Student: The target is a bacterial polymerase beta nucleotidyltransferase domain-containing protein, or one domain of it: MDLPEKIKTDLIKLARQYDVKKILLFGSRAREDSAEKSDVDIAVYGCRDFTNFAFDVDEKVWTLLTFDIVDMDEKVSDELKSEIKRDGVIIYEKV

The starting binder is this nanobody: QVQLVESGGALVQPGGSLRLSCAASGFGLRTLADRWYRQAPGKEREWVAGIIYATRVTSYEDSVEGRFTISRDDARNTVYLQMNSLKPEDTAVYYCTKLLRDLDTGAAYVYWGQGTQVTVSS

A model of the two together, with the target as the first chain:
């Protein structure tokens, strides 16, 4: 996956803080066809406090990149679900 | 495309009041939450207040609790920050932020406004 280690490390810290079940990377960075400034597209599973998680990703992950954050516990378009199923790469999964 | 427009910043004397507002433009978007941040010259940006749309739960930074009130006007898709009993240390650029969900895809993004200057001078 085309994801800087610092970004991955920061996301894992937040996932543990919010007791998230799983985070998948999707989109161009998961396909390894991204540009340097491409968005970081993440699918988040089992995050009860999604709102504060999303704000903290924007504020506390050390990057200038923009996040596209999908709450998989809410309604998601069939097209987006198919993309995530096709391309998804695990960043974090709670044991 | 989404634009956040803040307004209401002004010069005010200590003990005065201001109301900041922040309106979002764009269709097919649902606001999940709003936050206000501020940044004084030479200091790091700090969180001031937040409101969660679904639950209406509000929260405040300790130094403004009891003086500032965050609220929403759903009909205008606007968030407000009522600032009372203003002090010189409240002087800063105030930024609104919104977590918006695209109703077509389900993806969410955090958006920032341009900032509005609040100056409290004795």
């Amino acid at each position: 996956m085309d994801l800087p280690e610092k970004i991955k490390t920061d996301l894992i810290k937040l996932a543990r803080q919010y007791d998230v079940k799983k985070i998948l990377l999707f989109g161009s960075r998961a396909r390894e066809d991204s540009a340097e400034k491409s968005d970081v597209d993440i699918a988040v599973y089992g995050c009860r406090d999604f709102t504060n998680f999303a704000f903290d990703v924007d504020e506390k992950v050390w990057t200038l990149l923009t996040f596209d954050i999908v709450d998989m516990d809410e309604k998601v378009s069939d097209e987006l679900k198919s993309e995530i199923k096709r391309d998804g790469v695990i960043i974090y999964e709670k044991v | 495309q989404v634009q956040l427009v803040e307004s209401g910043g002004a010069l005010v004397q200590p003990g005065g009041s201001l109301r900041l507002s922040c309106a979002a433009s764009g269709f097919g978007l649902r606001t999940l939450a709003d936050r206000w941040y501020r940044q004084a010259p030479g200091k790091e940006r700090e969180w001031v207040a937040g409101i969660i749309y679904a639950t209406r739960v509000t929260s405040y930074e300790d130094s403004v609790e009891g003086r500032f009130t965050i609220s929403r006007d759903d009909a205008r898709n606007t968030v407000y920050l009522q600032m009372n009993s203003l002090k010189p240390e409240d002087t800063a650029v105030y930024y609104c932020t919104k977590l918006l969900r695209d109703l077509d895809t389900g993806a969410a993004y955090v958006y920032w406004g341009q900032g509005t200057q609040v100056t409290v001078s004795s």

How does it sit on the target?

Tutor: Every structure and binding effect we discuss is computed, not measured. Numbering runs sequentially along each chain. The binder's Ala33 and Arg35 in CDR1, with Leu99 and Val110 in CDR3, surround Phe55 on a target helix. Framework residues Tyr37 and Trp112 hydrogen-bond to that helix's Glu59 and Asp58, respectively, and CDR3 also follows a target strand around Asp68 and Ile69.

Student: Binder Arg35 hydrogen-bonds to target Asn52, rests against Phe55 and forms a salt bridge with Glu59. How would you describe the impact of Arg35→Thr on binding?

Tutor: Strongly negative, the predictions say. The mutant has no reliable pose, but threonine is presumably too short, and lacks the charge, to stand in for arginine.

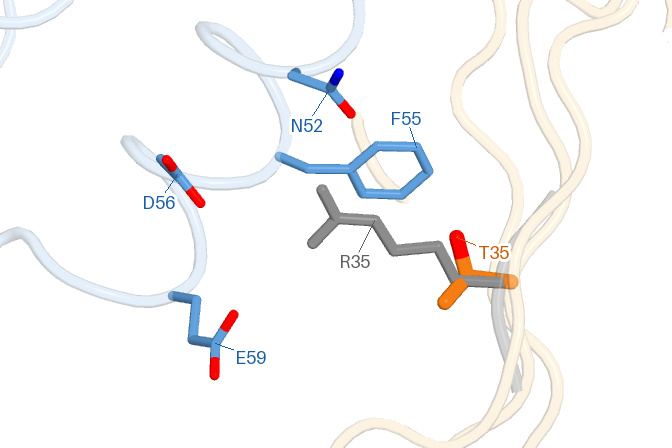
Arg35→Thr laid onto the earlier design's pose, with the old side chain gray, the new one orange, and target Asn52, Phe55, Asp56 and Glu59 blue. Dashes in these pictures mark polar contacts in a single prediction; the text follows the consensus of the predictions, so the two can differ.

Student: Binder Tyr109 lies against target Asp68 and hydrogen-bonds to it. True or false: Tyr109→Arg changes binding very little.

Tutor: False; predicted binding improves greatly. Arginine forms salt bridges with target Asp39 and Asp68 and touches Thr66, so a positive charge apparently suits this acidic patch. This mutant becomes the reference, the best design so far, on which further replacements are made and judged.

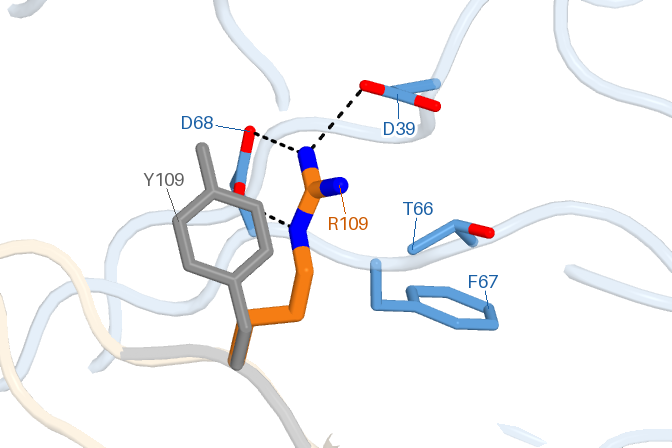
Tyr109→Arg with target Asp39, Thr66, Phe67 and Asp68.

Student: Back at binder Arg35, beside target Asn52, Phe55 and Glu59, does Arg35→Tyr reduce affinity?

Tutor: Yes, modelled affinity falls sharply. Tyrosine keeps the Asn52 and Phe55 contacts, but the salt bridge goes, as does binder Tyr37's hydrogen bond to Glu59. Size and hydrogen bonding seem insufficient without the charge.

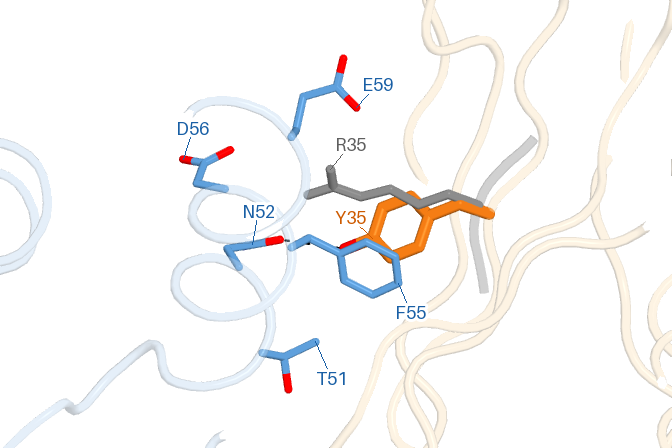
Arg35→Tyr with target Asn52, Phe55, Asp56 and Glu59.

Student: Binder Asp104, in CDR3, only grazes target Ser77. What impact does Asp104→Leu have?

Tutor: A negligible one is predicted. Leucine stays just as peripheral, which probably explains why losing the charge matters little. The reference keeps aspartate.

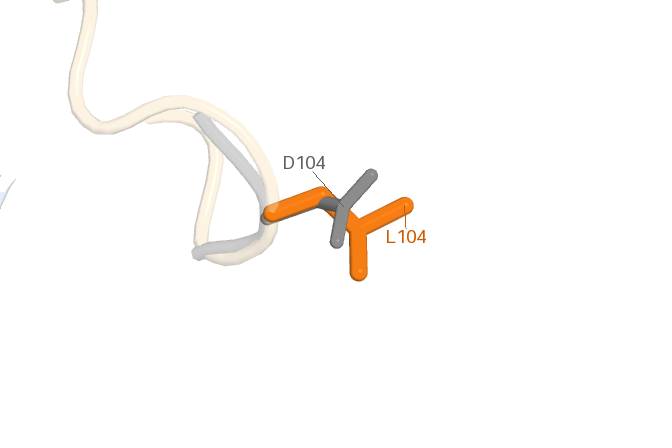
Asp104→Leu, with no target residue near enough to draw.

Student: Binder Leu99 nestles against target Thr51, Ala54 and Phe55. Is it true that Leu99→Tyr makes little difference?

Tutor: No; computed binding deteriorates badly. Tyrosine adds target Phe50 to those contacts, and binder Arg35 gains a salt bridge to target Asp56. However, binder Tyr37 loses its bond to Glu59, and binder Ala108 loses touch with Phe50. The larger ring may unsettle its surroundings.

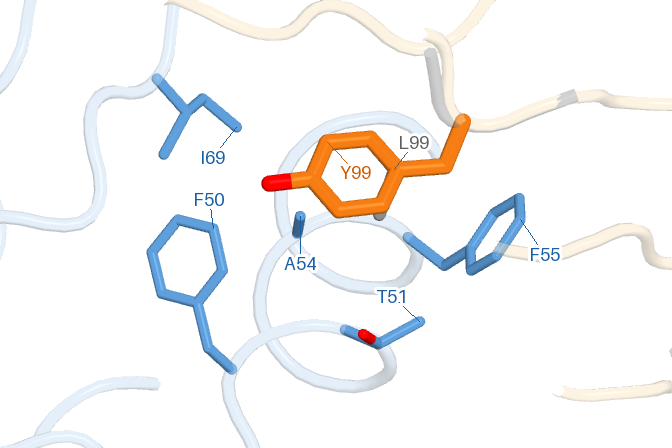
Leu99→Tyr with target Phe50, Thr51, Ala54 and Phe55.

Student: Binder Ala33 leans on target Phe55, while Ala107 in CDR3 skims target Ile69, Val70 and Leu80. Does Ala33→Gly + Ala107→Ile reduce affinity?

Tutor: No, predicted affinity increases. Ile107 settles against target Asp68 and Leu80, Gly33 hardly meets Thr51 and Phe55, and binder Arg35 gains a salt bridge to target Asp56. Isoleucine may fill spare space while glycine makes room for arginine, though neither can be credited separately. Both join Arg109 in the reference.

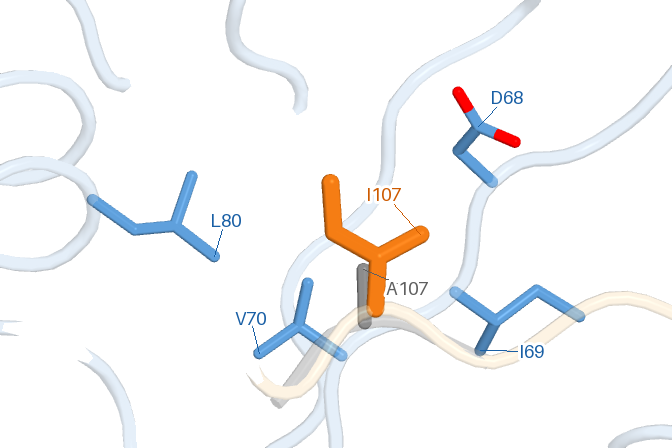
Ala107→Ile with target Asp68, Ile69, Val70 and Leu80.

Student: Binder Asp34, in CDR1, has only glancing contact with target Phe55. How would you describe the impact of Asp34→Lys?

Tutor: Very negative, by computation, and no dependable pose emerges. Aspartate's slight contact doesn't explain so large an effect.

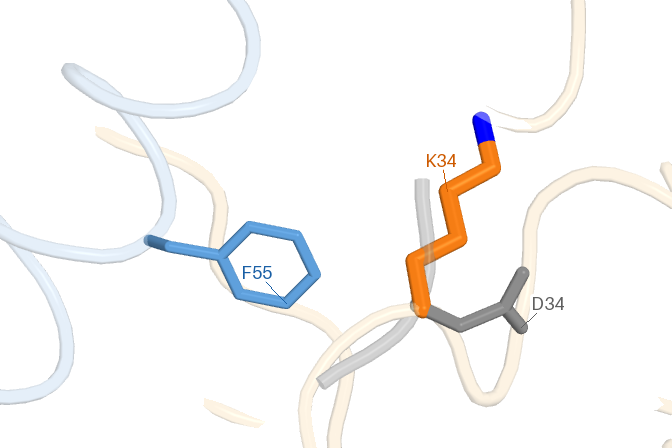
Asp34→Lys laid onto the earlier design's pose, with target Phe55.

Student: Binder Ala108 touches target Phe50 and shares a backbone hydrogen bond with Ile69. True or false: Ala108→Trp leaves binding much the same.

Tutor: False; expected binding is far weaker. Tryptophan keeps those contacts, presses on Ile69 and hydrogen-bonds to target Glu74, while binder Leu32 reaches target Thr51. But binder Thr105 loses its backbone bond to target Ser77, and Ile107 leaves target Leu80. The bulk probably displaces part of CDR3.

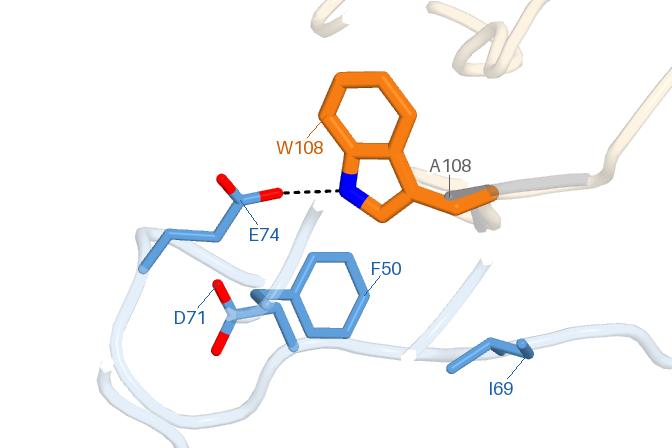
Ala108→Trp with target Phe50, Ile69, Asp71 and Glu74.

Student: Binder Arg35 now engages target Asn52, Phe55, Asp56 and Glu59, and binder Leu99 meets Phe50, Thr51, Ala54 and Phe55. Does Arg35→Ile + Leu99→Phe lower affinity?

Tutor: Yes, predicted affinity drops steeply. Phe99 keeps leucine's partners, but Ile35 retains only Phe55. Binder Leu32 and Ala108 both lose target Phe50, although binder Ile52 gains Thr51. Lost polar contacts and crowding could each contribute, in line with the earlier mutants at these positions.

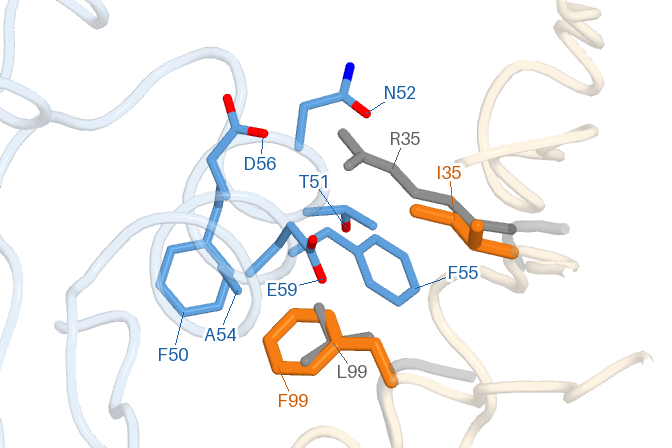
Arg35→Ile + Leu99→Phe with target Phe50, Asn52, Phe55, Asp56 and Glu59.

Student: Binder Thr97, in CDR3, brushes target Phe55, and Ile107 rests on target Asp68 and Leu80. What is the impact of Thr97→Leu + Ile107→His?

Tutor: Negative, as modelled. Leu97 sits more fully on Phe55, and His107 meets target Phe26, Asp68 and Val70 but not Leu80. Binder Thr105's backbone bond to target Ser77 disappears. The loop may shift, though either replacement could be responsible.

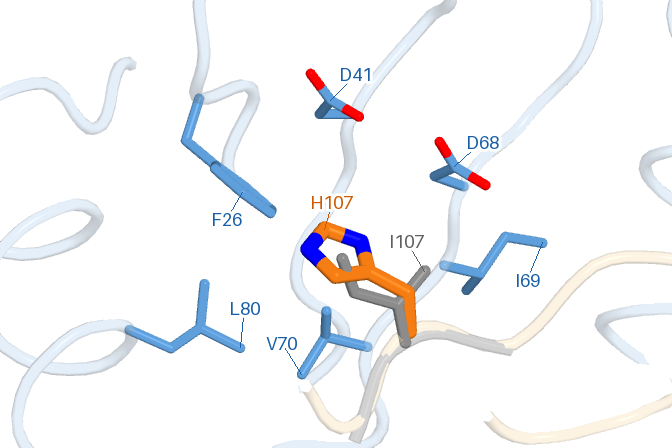
Ile107→His with target Phe26, Asp68, Val70 and Leu80.

Student: In the reference, binder Thr105 still makes that bond to Ser77. True or false: Thr105→Asp changes binding very little.

Tutor: True, according to the prediction. The bond persists, probably because it uses only backbone atoms. The reference keeps threonine.

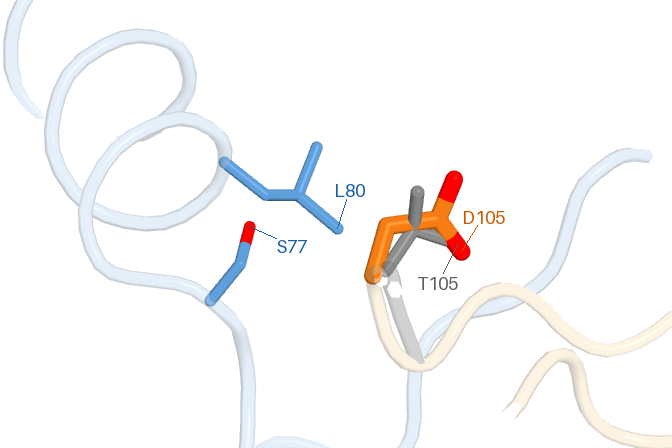
Thr105→Asp with target Ser77 and Leu80.

Student: Binder Gly33 scarcely reaches target Thr51 and Phe55. Does Gly33→Val reduce affinity?

Tutor: Yes, computed affinity decreases. Valine makes firmer contact with both, but binder Leu32 loses target Phe50 and binder Arg35 loses its bridge to Asp56. The branched side chain seems to crowd its neighbours.

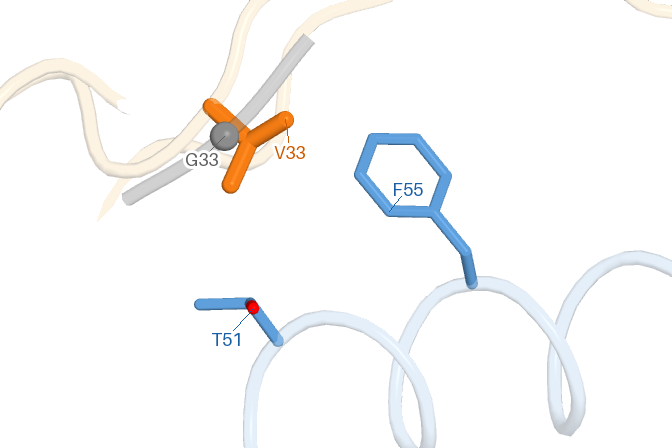
Gly33→Val with target Thr51 and Phe55.

Student: Take that same lightly touching glycine, together with binder Thr105 and its bond to target Ser77. How does Gly33→Leu + Thr105→Gln affect binding?

Tutor: Very unfavorably, in the prediction. Gln105 keeps the backbone bond. Leu33 lies against target Thr51 and Phe55, and binder Thr97 closes on Phe55, but Arg35 again loses target Asp56. Leucine is the likelier cause, given valine's behaviour, although this pair doesn't isolate it.

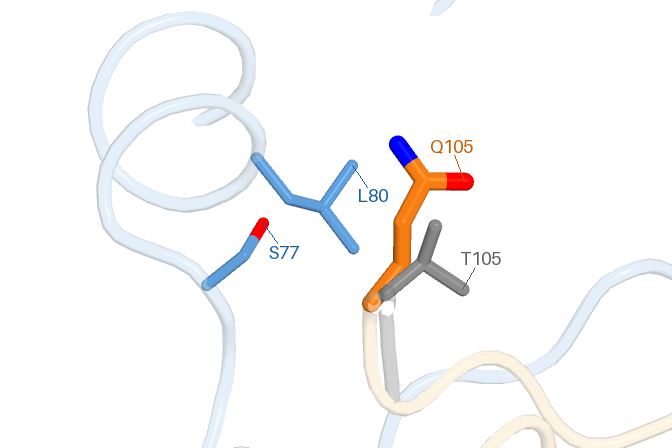
Thr105→Gln with target Ser77 and Leu80.

Student: Binder Thr97 just reaches target Phe55, while Val110 sits against target Phe55 and Asp58. True or false: Thr97→Asp + Val110→Tyr has little effect.

Tutor: False; modelled binding deteriorates greatly. Asp97 contacts Phe55 but lies near the similarly charged Asp58. Tyr110 leaves Phe55, hydrogen-bonds to target Ala54's backbone and spreads over Ala54, Asp58, Phe67 and Ile69. Neighbouring contacts rearrange too: binder Ala108 loses target Phe50, for instance, while Ile107 gains target Val70. Charge repulsion, bulk or both may outweigh the gains.

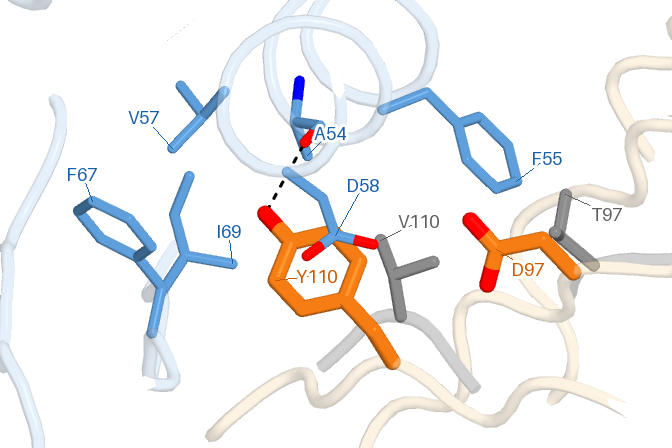
Thr97→Asp + Val110→Tyr with target Ala54, Phe55, Asp58, Phe67 and Ile69.

Student: Staying with binder Thr97 at the edge of target Phe55, does Thr97→Tyr reduce affinity?

Tutor: Yes, affinity is expected to decrease. The ring rests on Phe55 and binder Ile52 reaches target Thr51, but binder Trp112 loses its hydrogen bond to target Asp58. There may be too little room for a large side chain.

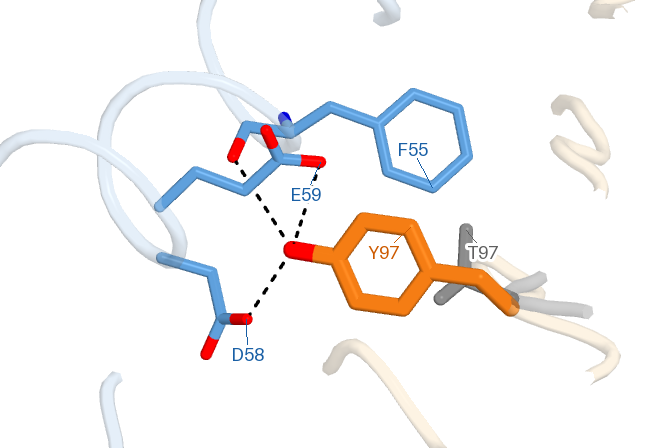
Thr97→Tyr with target Phe55, Asp58 and Glu59.

Student: Binder Tyr53, in CDR2, has no lasting contact with the target. How would you describe the impact of Tyr53→Val?

Tutor: Negligible, as computed. Valine makes no consistent contact either, so this position seems to lie outside the interface. The reference keeps tyrosine.

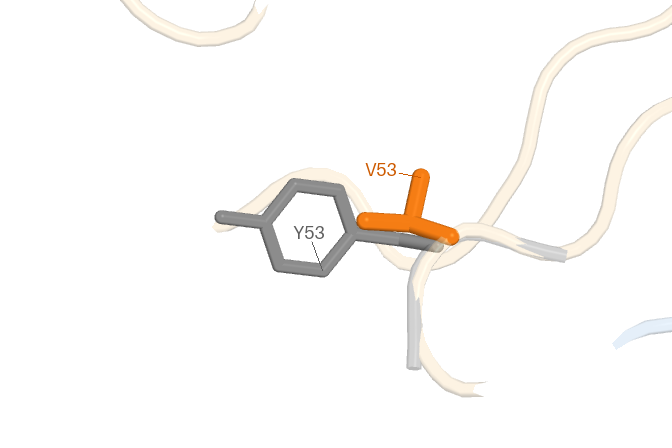
Tyr53→Val, with no target residue near enough to draw.

Student: Consider binder Gly33 again, faintly touching target Thr51 and Phe55. True or false: Gly33→Ile changes binding very little.

Tutor: False; predicted binding is much weaker. Isoleucine presses on both, and binder Thr97 settles on Phe55, but Arg35's bridge to target Asp56 goes. The same loss accompanies valine and leucine, suggesting that bulk here obstructs the arginine.

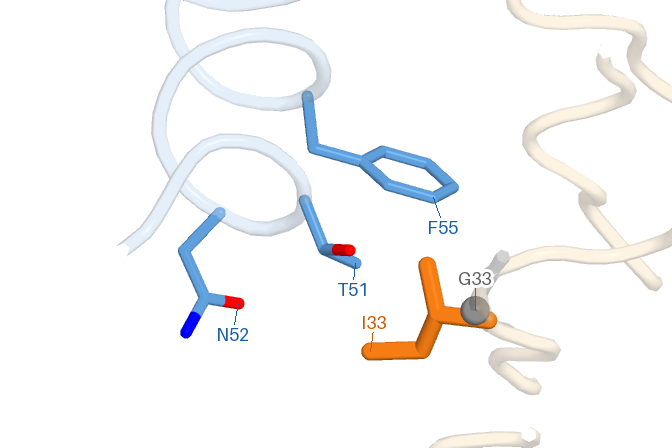
Gly33→Ile with target Thr51, Asn52 and Phe55.

Student: Which design ranks highest overall?

Tutor: The one carrying Ala33→Gly + Ala107→Ile + Tyr109→Arg. It has a confidently modelled interface and is predicted to bind far better than the start.

Its sequence is: QVQLVESGGALVQPGGSLRLSCAASGFGLRTLGDRWYRQAPGKEREWVAGIIYATRVTSYEDSVEGRFTISRDDARNTVYLQMNSLKPEDTAVYYCTKLLRDLDTGIARVYWGQGTQVTVSS

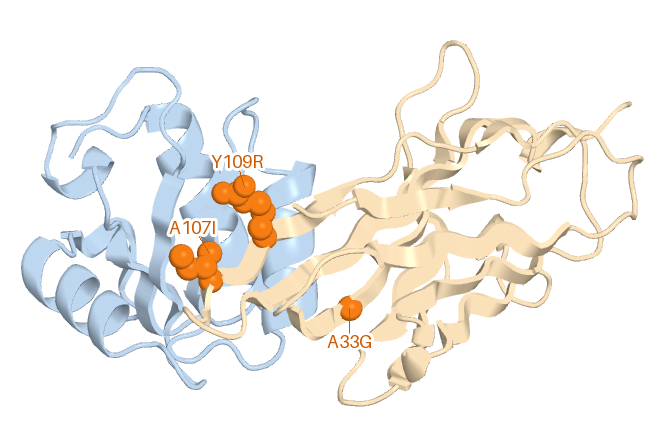
The whole final complex, with the target pale blue, the binder pale orange and the side chains that differ from the start as orange spheres.

Student: What does this target want from a binder?

Tutor: The predictions favor long, positively charged side chains facing its acidic patches: binder Arg35 against target Asp56 and Glu59, and Arg109 against target Asp39 and Asp68. They also favor modest aliphatic ones, with binder Leu99 and Val110 around target Phe55, Ala108 on target Phe50, and Ile107 reaching target Leu80. The best design retains the hydrogen bonds from binder Tyr37 and Trp112, and those from the CDR3 backbone to target Ile69 and Ser77.

On the binder, they favor keeping position 33 tiny, threonine at 97 and aspartate rather than lysine at 34, while 53, 104 and 105 tolerate the single replacements tried. They argue against removing the charge at 35 or putting aromatic bulk at 97, 99, 108 and possibly 110, where added contacts tend to come at the expense of existing ones.